Biochemist: What are we starting from, and how does it sit?

The target is a SAUR family protein from Pentapetalae: MAKKQGNHAKVAPKGHFVVYVGDELKRFRVPLSYLKNPAFKQLLERSAEEFGFSNHTCIVLPCDEATFHILVSDIAANEST

The starting binder is a nanobody: QVQLQESGGGLVQAGGSLRLSCAASRSLSNVIIMNWYRQPPGMQRELVATIKSGGSTTYADSVKGRFTISRDRARNTVYLQMNSLKPEDTGVYYCNALENIGGPDNMELYWGQGTQVTVSS

In silico complex, binder last:
Amino acid sequence: MAKKQGNHAKVAPKGHFVVYVGDELKRFRVPLSYLKNPAFKQLLERSAEEFGFSNHTCIVLPCDEATFHILVSDIAANEST
Amino acid sequence: QVQLQESGGGLVQAGGSLRLSCAASRSLSNVIIMNWYRQPPGMQRELVATIKSGGSTTYADSVKGRFTISRDRARNTVYLQMNSLKPEDTGVYYCNALENIGGPDNMELYWGQGTQVTVSS
């Protein structure tokens, strides 16, 4: 499901993709593996609802930078286990 | 190379109005989002108003009902109409824009250099 969503996004990233986060739209690269995480998928779905369902343009996450860093830390901890 | 230039700042009495402009040096064809920010003296820059590509707008609570963001696509300009100004609105005002310039890895974020707004009592 996360793999299929990545394949349908019209983006062919090399193991990472770009997101924009927070009030000042800071740019972050995230691993494609994050597409498997349910909380991250929900953020992407919310972004698609706000900006369109296609991921061929730009991914602006509807969360602040602090929330993003917590999510990324949680994903990284789960992947190591 | 896109440059954003803010204008319309200046000194104004409390209760007055100003209209800020943010003009792009070329047409921006696929804008995702445009914002206005302000940086009060000695404080961090804060988001003031947002306009998305579909036209929806949002505002910081401190400016709701007093400020209006709008976009003129023909003039490649975004505006901030500021009414009922207070001394607390004093600061440097910045605009930015995120543009899709040709595909999934071709996004550009442009920042203006800022315009000073000073509201005196």
């Amino acid at each position: 499901m996360a793999k299929k969503q990545g394949n349908h996004a019209k983006v062919a990233p090399k193991g990472h993709f770009v997101v924009y986060v927070g009030d000042e739209l800071k740019r972050f690269r995230v691993p494609l593996s994050y597409l498997k995480n349910p909380a991250f998928k929900q953020l992407l779905e919310r972004s698609a609802e706000e900006f369109g369902f296609s991921n061929h343009t730009c991914i602006v996450l509807p969360c602040d930078e602090a929330t993003f860093h917590i999510l990324v830390s949680d994903i990284a901890a789960n992947e190591s286990t | 190379q896109v440059q954003l230039q803010e204008s319309g700042g200046g000194l104004v009495q409390a209760g007055g109005s100003l209209r800020l402009s943010c003009a792009a040096s070329r047409s921006l064809s696929n804008v995702i989002i445009m914002n206005w920010y302000r940086q009060p003296p000695g404080m961090q820059r804060e988001l003031v108003a947002t306009i998305k590509s579909g036209g929806s707008t949002t505002y910081a609570d401190s400016v709701k009902g007093r400020f209006t963001i709008s976009r003129d696509r023909a003039r490649n300009t975004v505006y901030l109409q500021m009414n009922s100004l207070k001394p607390e609105d004093t600061g440097v005002y910045y605009c930015n824009a995120l543009e899709n310039i040709g595909g999934p890895d071709n996004m550009e974020l442009y920042w203006g250099q800022g315009t000073q707004v000073t509201v005196s009592s």

Structural biologist: Every structure and outcome here is a computed prediction, with nothing measured at the bench. Numbering runs sequentially along each chain, without an antibody scheme.

The binder's framework residues Y37, R45, L47 and W111 gather around target loop residues D23 and E24, with R45 forming a salt bridge to E24. I32 in CDR1 touches target F51 and C58. K52 in CDR2 meets a target helix, pairing with E50 and leaning on F51. In CDR3, L98, M107 and L109 together cover target Y20, L25, T57 and C58.

Biochemist: What do P104I and D105N do in CDR3?

Structural biologist: P104 grazes target K10, V11 and T57, while D105 has no regular partner. Predicted binding is improved, making this variant the incumbent, the design that edits build on. The pose shifts: I104 brushes target T57, N105 meets target F17 and hydrogen-bonds to V18's backbone, and M107's backbone bonds to target Y20. The new strand contacts may explain the gain, but neither edit is isolated.

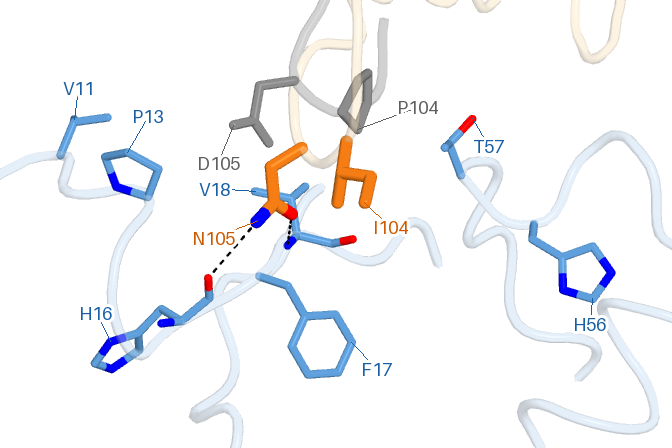
P104I and D105N near target F17, V18 and T57, with old side chains gray, new ones orange and target residues blue. Only one of the repeated predictions is pictured each time, with dashes for its possible hydrogen bonds; only those that persist from model to model count as bonds in the text.

Biochemist: And K52M with E108M?

Structural biologist: K52 holds target E50 and F51; E108, in CDR3, skims target Y20. The variant scores far below the incumbent and has no reliable pose. Losing the salt bridge is a plausible contributor.

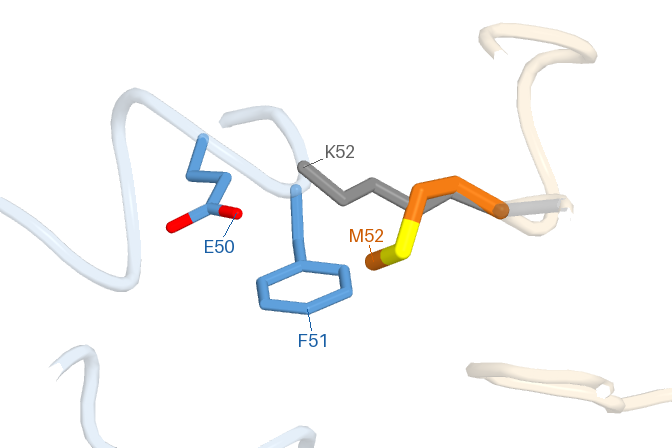
K52M laid onto the earlier pose, beside target E50 and F51.

Biochemist: What about L98D?

Structural biologist: L98 rests against target Y20. Predicted binding is greatly reduced, and the binder cannot be placed with confidence. A short, charged side chain probably makes a poor substitute for leucine against that ring.

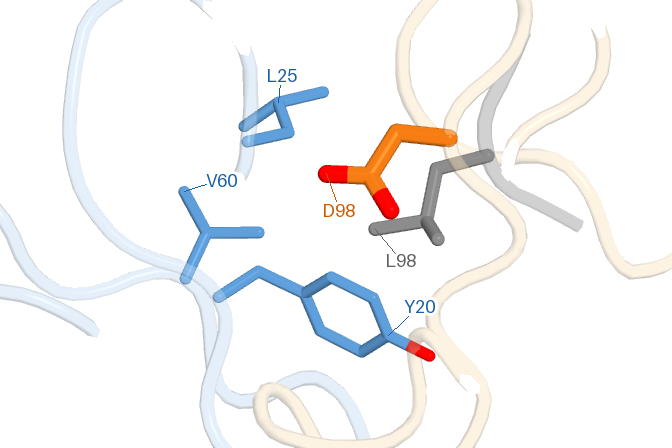
L98D laid onto the earlier pose, near target Y20, L25 and V60.

Biochemist: How do K52T and N105I fare?

Structural biologist: K52 pairs with target E50, and N105 engages target F17 and V18. The variant is far inferior by the score, with no dependable pose. Both polar links may be lost.

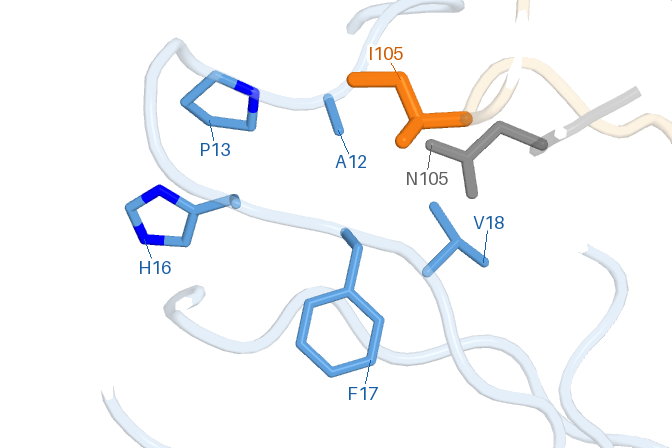
N105I near target H16, F17 and V18.

Biochemist: What happens with M107S?

Structural biologist: M107 lies against target Y20, T57 and C58, its backbone bonded to Y20. Predicted binding is greatly improved, and this becomes the incumbent. S107 hydrogen-bonds to target Y20, still touches C58, and reaches R27 through its backbone. Binder I32, L98 and N105 gain contacts with target N55, C58 and T57, respectively. A small polar residue seems to let the surrounding loops settle closer.

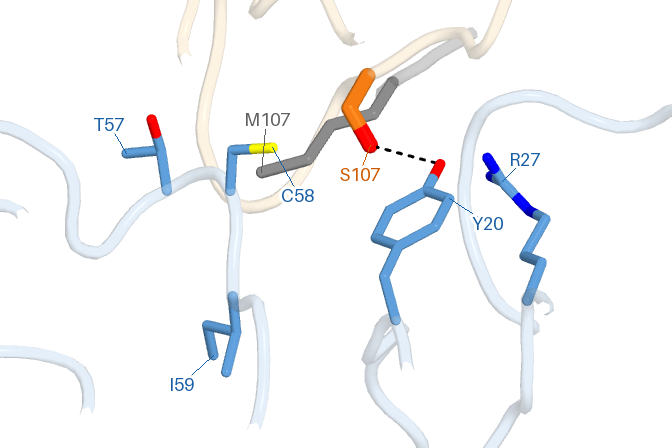
M107S among target Y20, R27, T57 and C58.

Biochemist: And I101V with S107R?

Structural biologist: I101, in CDR3, brushes target K10, while S107 bonds to target Y20 and R27. This scores far below the incumbent, without a trustworthy pose. Arginine could crowd the site or repel target R27, though I101V may also contribute.

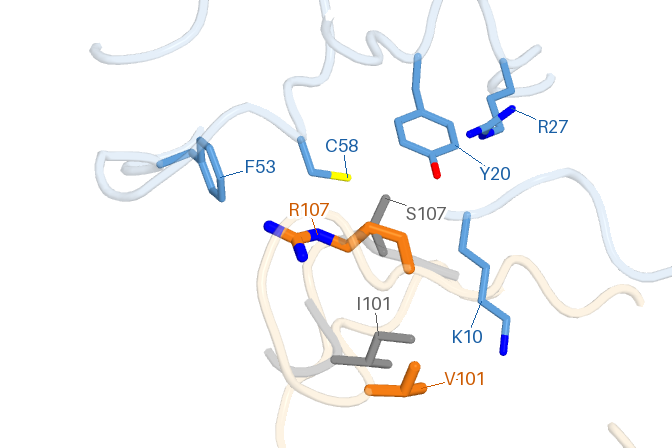
I101V and S107R near target K10, Y20, R27 and C58.

Biochemist: What does K52I do alone?

Structural biologist: K52 contacts target F51 and makes the salt bridge to E50. Predicted binding is reduced. Isoleucine keeps F51 but loses E50, and binder I32 also leaves F51. That suggests hydrophobic contact cannot fully replace lysine's charge.

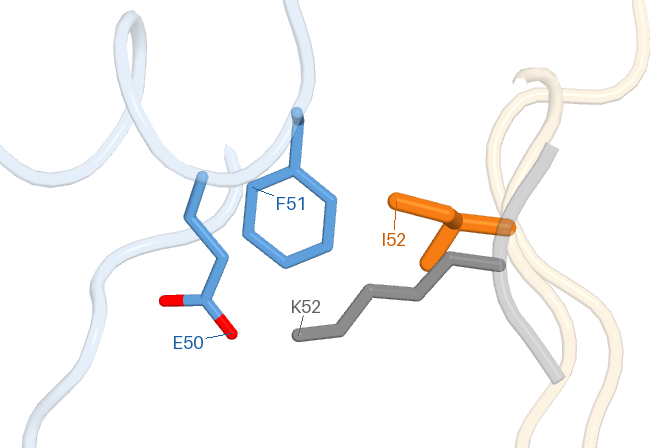
K52I beside target E50 and F51.

Biochemist: And K52T with N105D?

Structural biologist: K52 holds that same helix; N105 touches target F17, V18 and T57. The variant is far inferior by the score. T52 keeps only target F51, and D105 only V18, including a backbone hydrogen bond. Binder I32 loses target F51, and S107 its bond to target Y20. The loss appears spread across both sites.

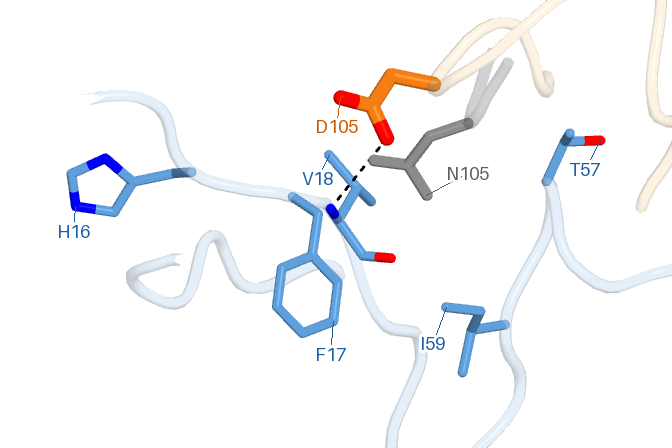
N105D near target F17, V18 and T57.

Biochemist: What about N105G by itself?

Structural biologist: N105 sits against target F17 and bonds to the backbones of V18 and T57. The variant scores below the incumbent. Glycine only skims those residues, so asparagine's side chain probably helps secure the loop.

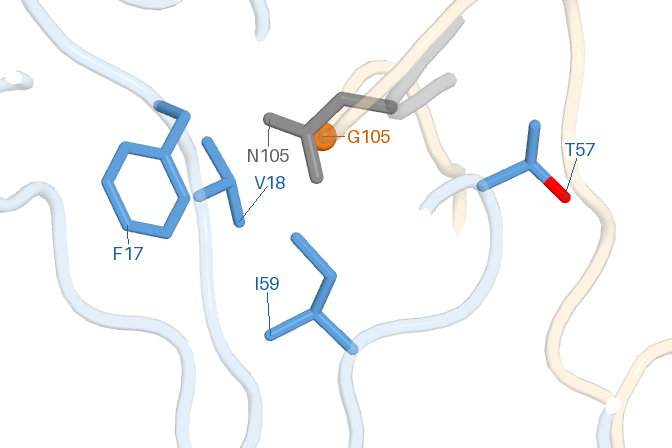
N105G near target F17, V18, T57 and I59.

Biochemist: How about I33K with N105I?

Structural biologist: I33, in CDR1, leans on target F51, and N105 bonds to target V18. Predicted binding is sharply reduced, and no convincing pose emerges. Adding charge at a hydrophobic contact and removing a hydrogen-bonding amide could each be costly.

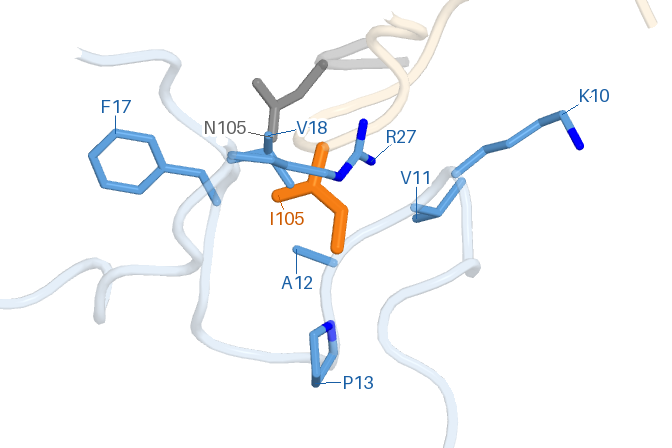
N105I laid onto the earlier pose, near target F17, V18 and R27.

Biochemist: What does S107Y do?

Structural biologist: S107 contacts target Y20, R27 and C58. The variant scores far below the incumbent. Tyrosine touches target Y20 and bonds to the backbones of T57 and C58, but the R27 link goes. Binder I32 loses target N55, K52 its close fit against target E50, and N100 its bond to target T57. The ring seemingly makes local contacts at its neighbors' expense.

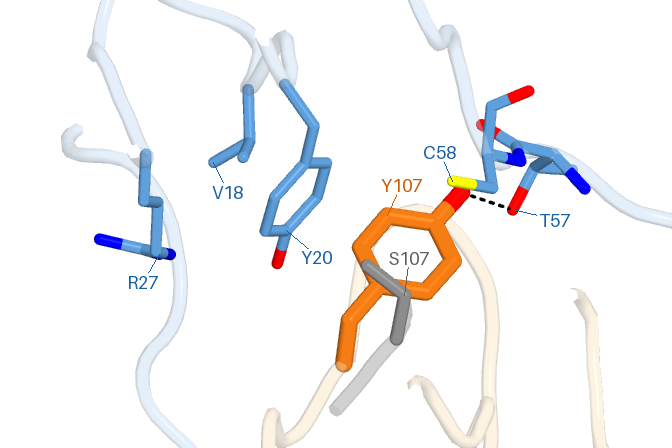
S107Y among target Y20, R27, T57 and C58.

Biochemist: And N35Y with E108W?

Structural biologist: N35, in CDR1, grazes target L25; E108 now forms a salt bridge with target K10. Predicted binding is greatly reduced, leaving the pose uncertain. Added bulk, the lost charge, or both may be responsible.

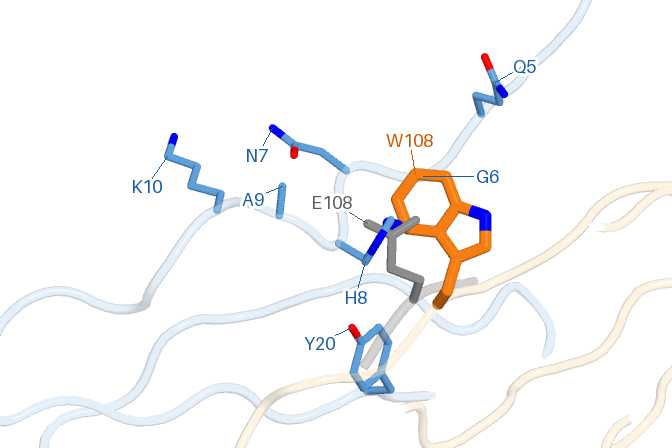
E108W near target H8, A9, K10 and Y20.

Biochemist: What about M34S with I101L?

Structural biologist: M34, in CDR1, has no lasting target contact, and I101 just reaches target K10. This variant is superior by the score and becomes the incumbent. Neither new residue holds the target, although binder N100 gains contact with target C58. The contacts do not really explain the gain.

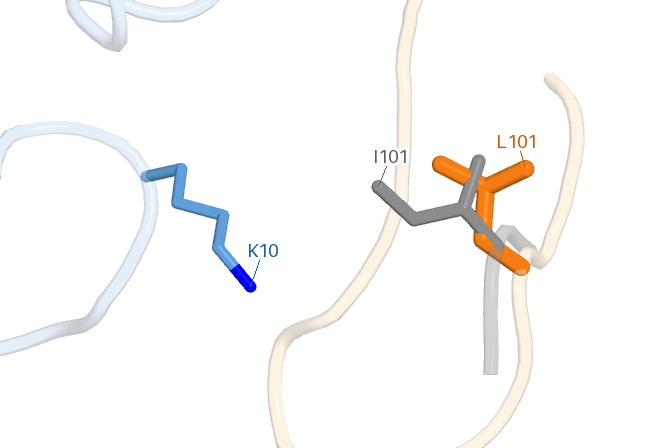
I101L with target K10.

Biochemist: How do L98E and N100Q fare in CDR3?

Structural biologist: L98 touches target Y20 and C58; N100 touches C58 and hydrogen-bonds to target T57. The variant scores far below the incumbent and lacks a reliable pose. Charge at binder position 98 is again a suspect, though the longer amide may matter too.

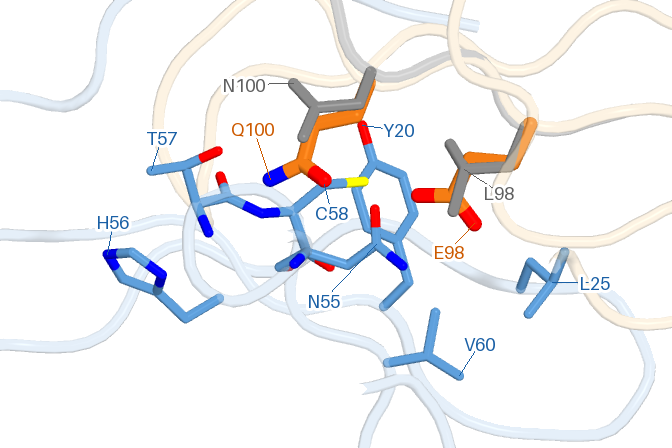
L98E and N100Q laid onto the earlier pose, near target Y20, T57 and C58.

Biochemist: And N35D with L98I?

Structural biologist: N35 skims target L25, and L98 rests on target Y20 and C58. Predicted binding is greatly reduced, with no clear placement. Isoleucine's branching might fit poorly, or aspartate might repel target D23; this pair cannot tell us which.

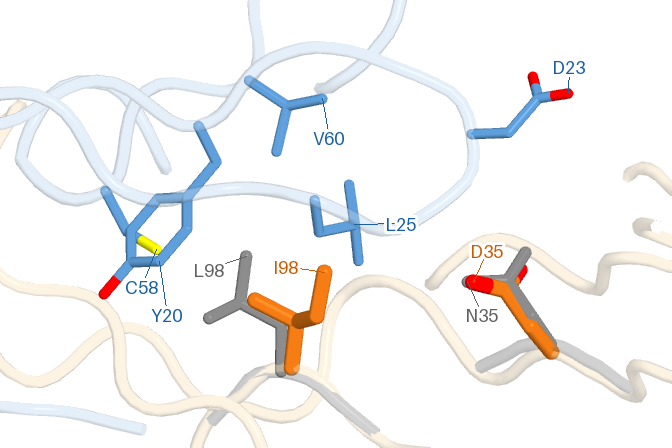
N35D and L98I laid onto the earlier pose, near target Y20, D23, L25 and C58.

Biochemist: What do K52T and N105D do on this incumbent?

Structural biologist: K52 still holds target E50 and F51, and N105 target F17 and V18. The variant is inferior by the score, by a smaller margin than this pair's earlier one. Target E50 and F17 are lost again, but D105 bonds to target V18 and adds a backbone bond to R27, which may soften the loss.

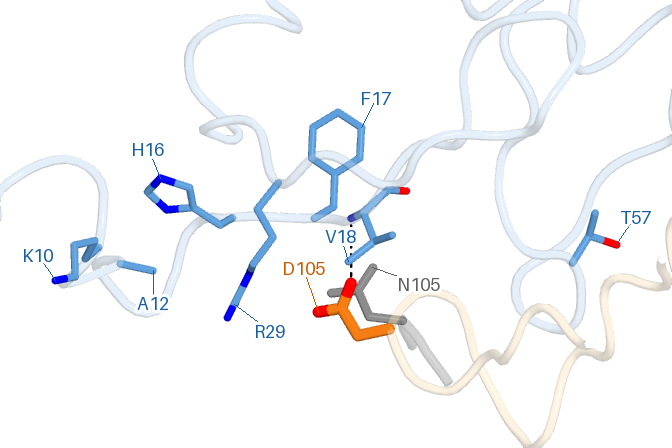
N105D near target F17, V18 and T57.

Biochemist: What about S107T?

Structural biologist: S107 bonds to target Y20 and R27 and touches C58. Predicted binding is reduced. Threonine keeps Y20 and C58 but loses R27, and binder I32 leaves target N55. Even one extra methyl group appears to disturb the fit.

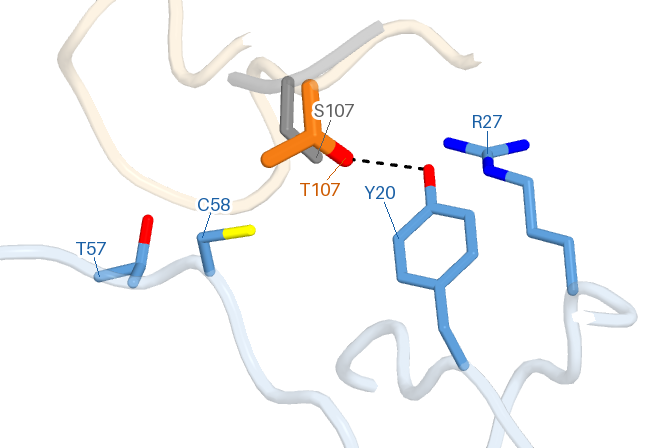
S107T among target Y20, R27, T57 and C58.

Biochemist: And K52D with N105D?

Structural biologist: K52 engages target E50 and F51, while N105 engages target F17 and V18. This scores far below the incumbent. D52 hardly reaches the helix, D105 keeps only V18, and binder I33 loses F51. Binder L98 and G103 gain contacts with target L25 and T57, respectively, but repulsion between D52 and E50 may help outweigh them.

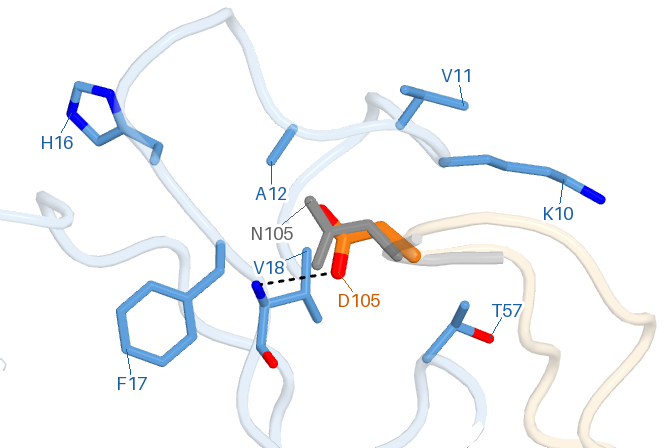
N105D near target H16, F17, V18 and T57.

Biochemist: Which design is best overall?

Structural biologist: The one carrying M34S, I101L, P104I, D105N and M107S: QVQLQESGGGLVQAGGSLRLSCAASRSLSNVIISNWYRQPPGMQRELVATIKSGGSTTYADSVKGRFTISRDRARNTVYLQMNSLKPEDTGVYYCNALENLGGINNSELYWGQGTQVTVSS

It scores far above the start, and its interface is predicted with moderate confidence.

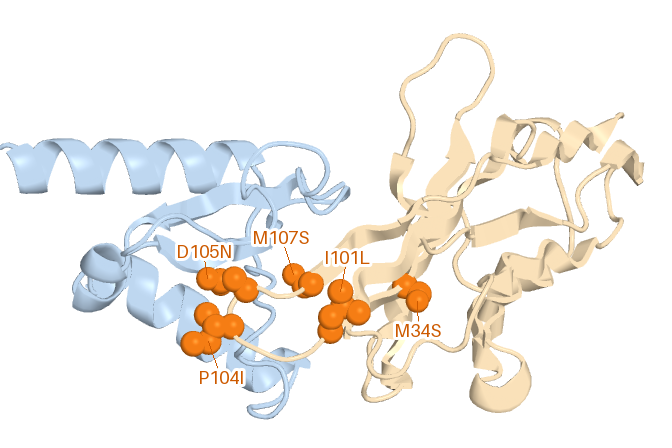
The final complex, with the target pale blue, the binder pale orange and side chains that differ from the start as orange spheres.

Biochemist: So what does this target want from a binder?

Structural biologist: The predictions favor lysine at binder position 52, offering charge to target E50 and a carbon chain to F51. In CDR3 they favor leucine at 98 against target Y20 and C58, asparagine at 105 along target F17 and V18, and a small serine at 107 beside target Y20 and R27.

Binder I32 and I33 add hydrophobic contact with target F51, and binder N100 bonds to target T57. The framework holds target D23 and E24, although no edit tests those contacts.

Single edits argue against removing the charge at binder position 52, putting an acid at 98, dropping the side chain at 105 or enlarging 107. Changes at 33, 35, 100 and 108 are disfavored only in pairs, so their individual costs remain uncertain.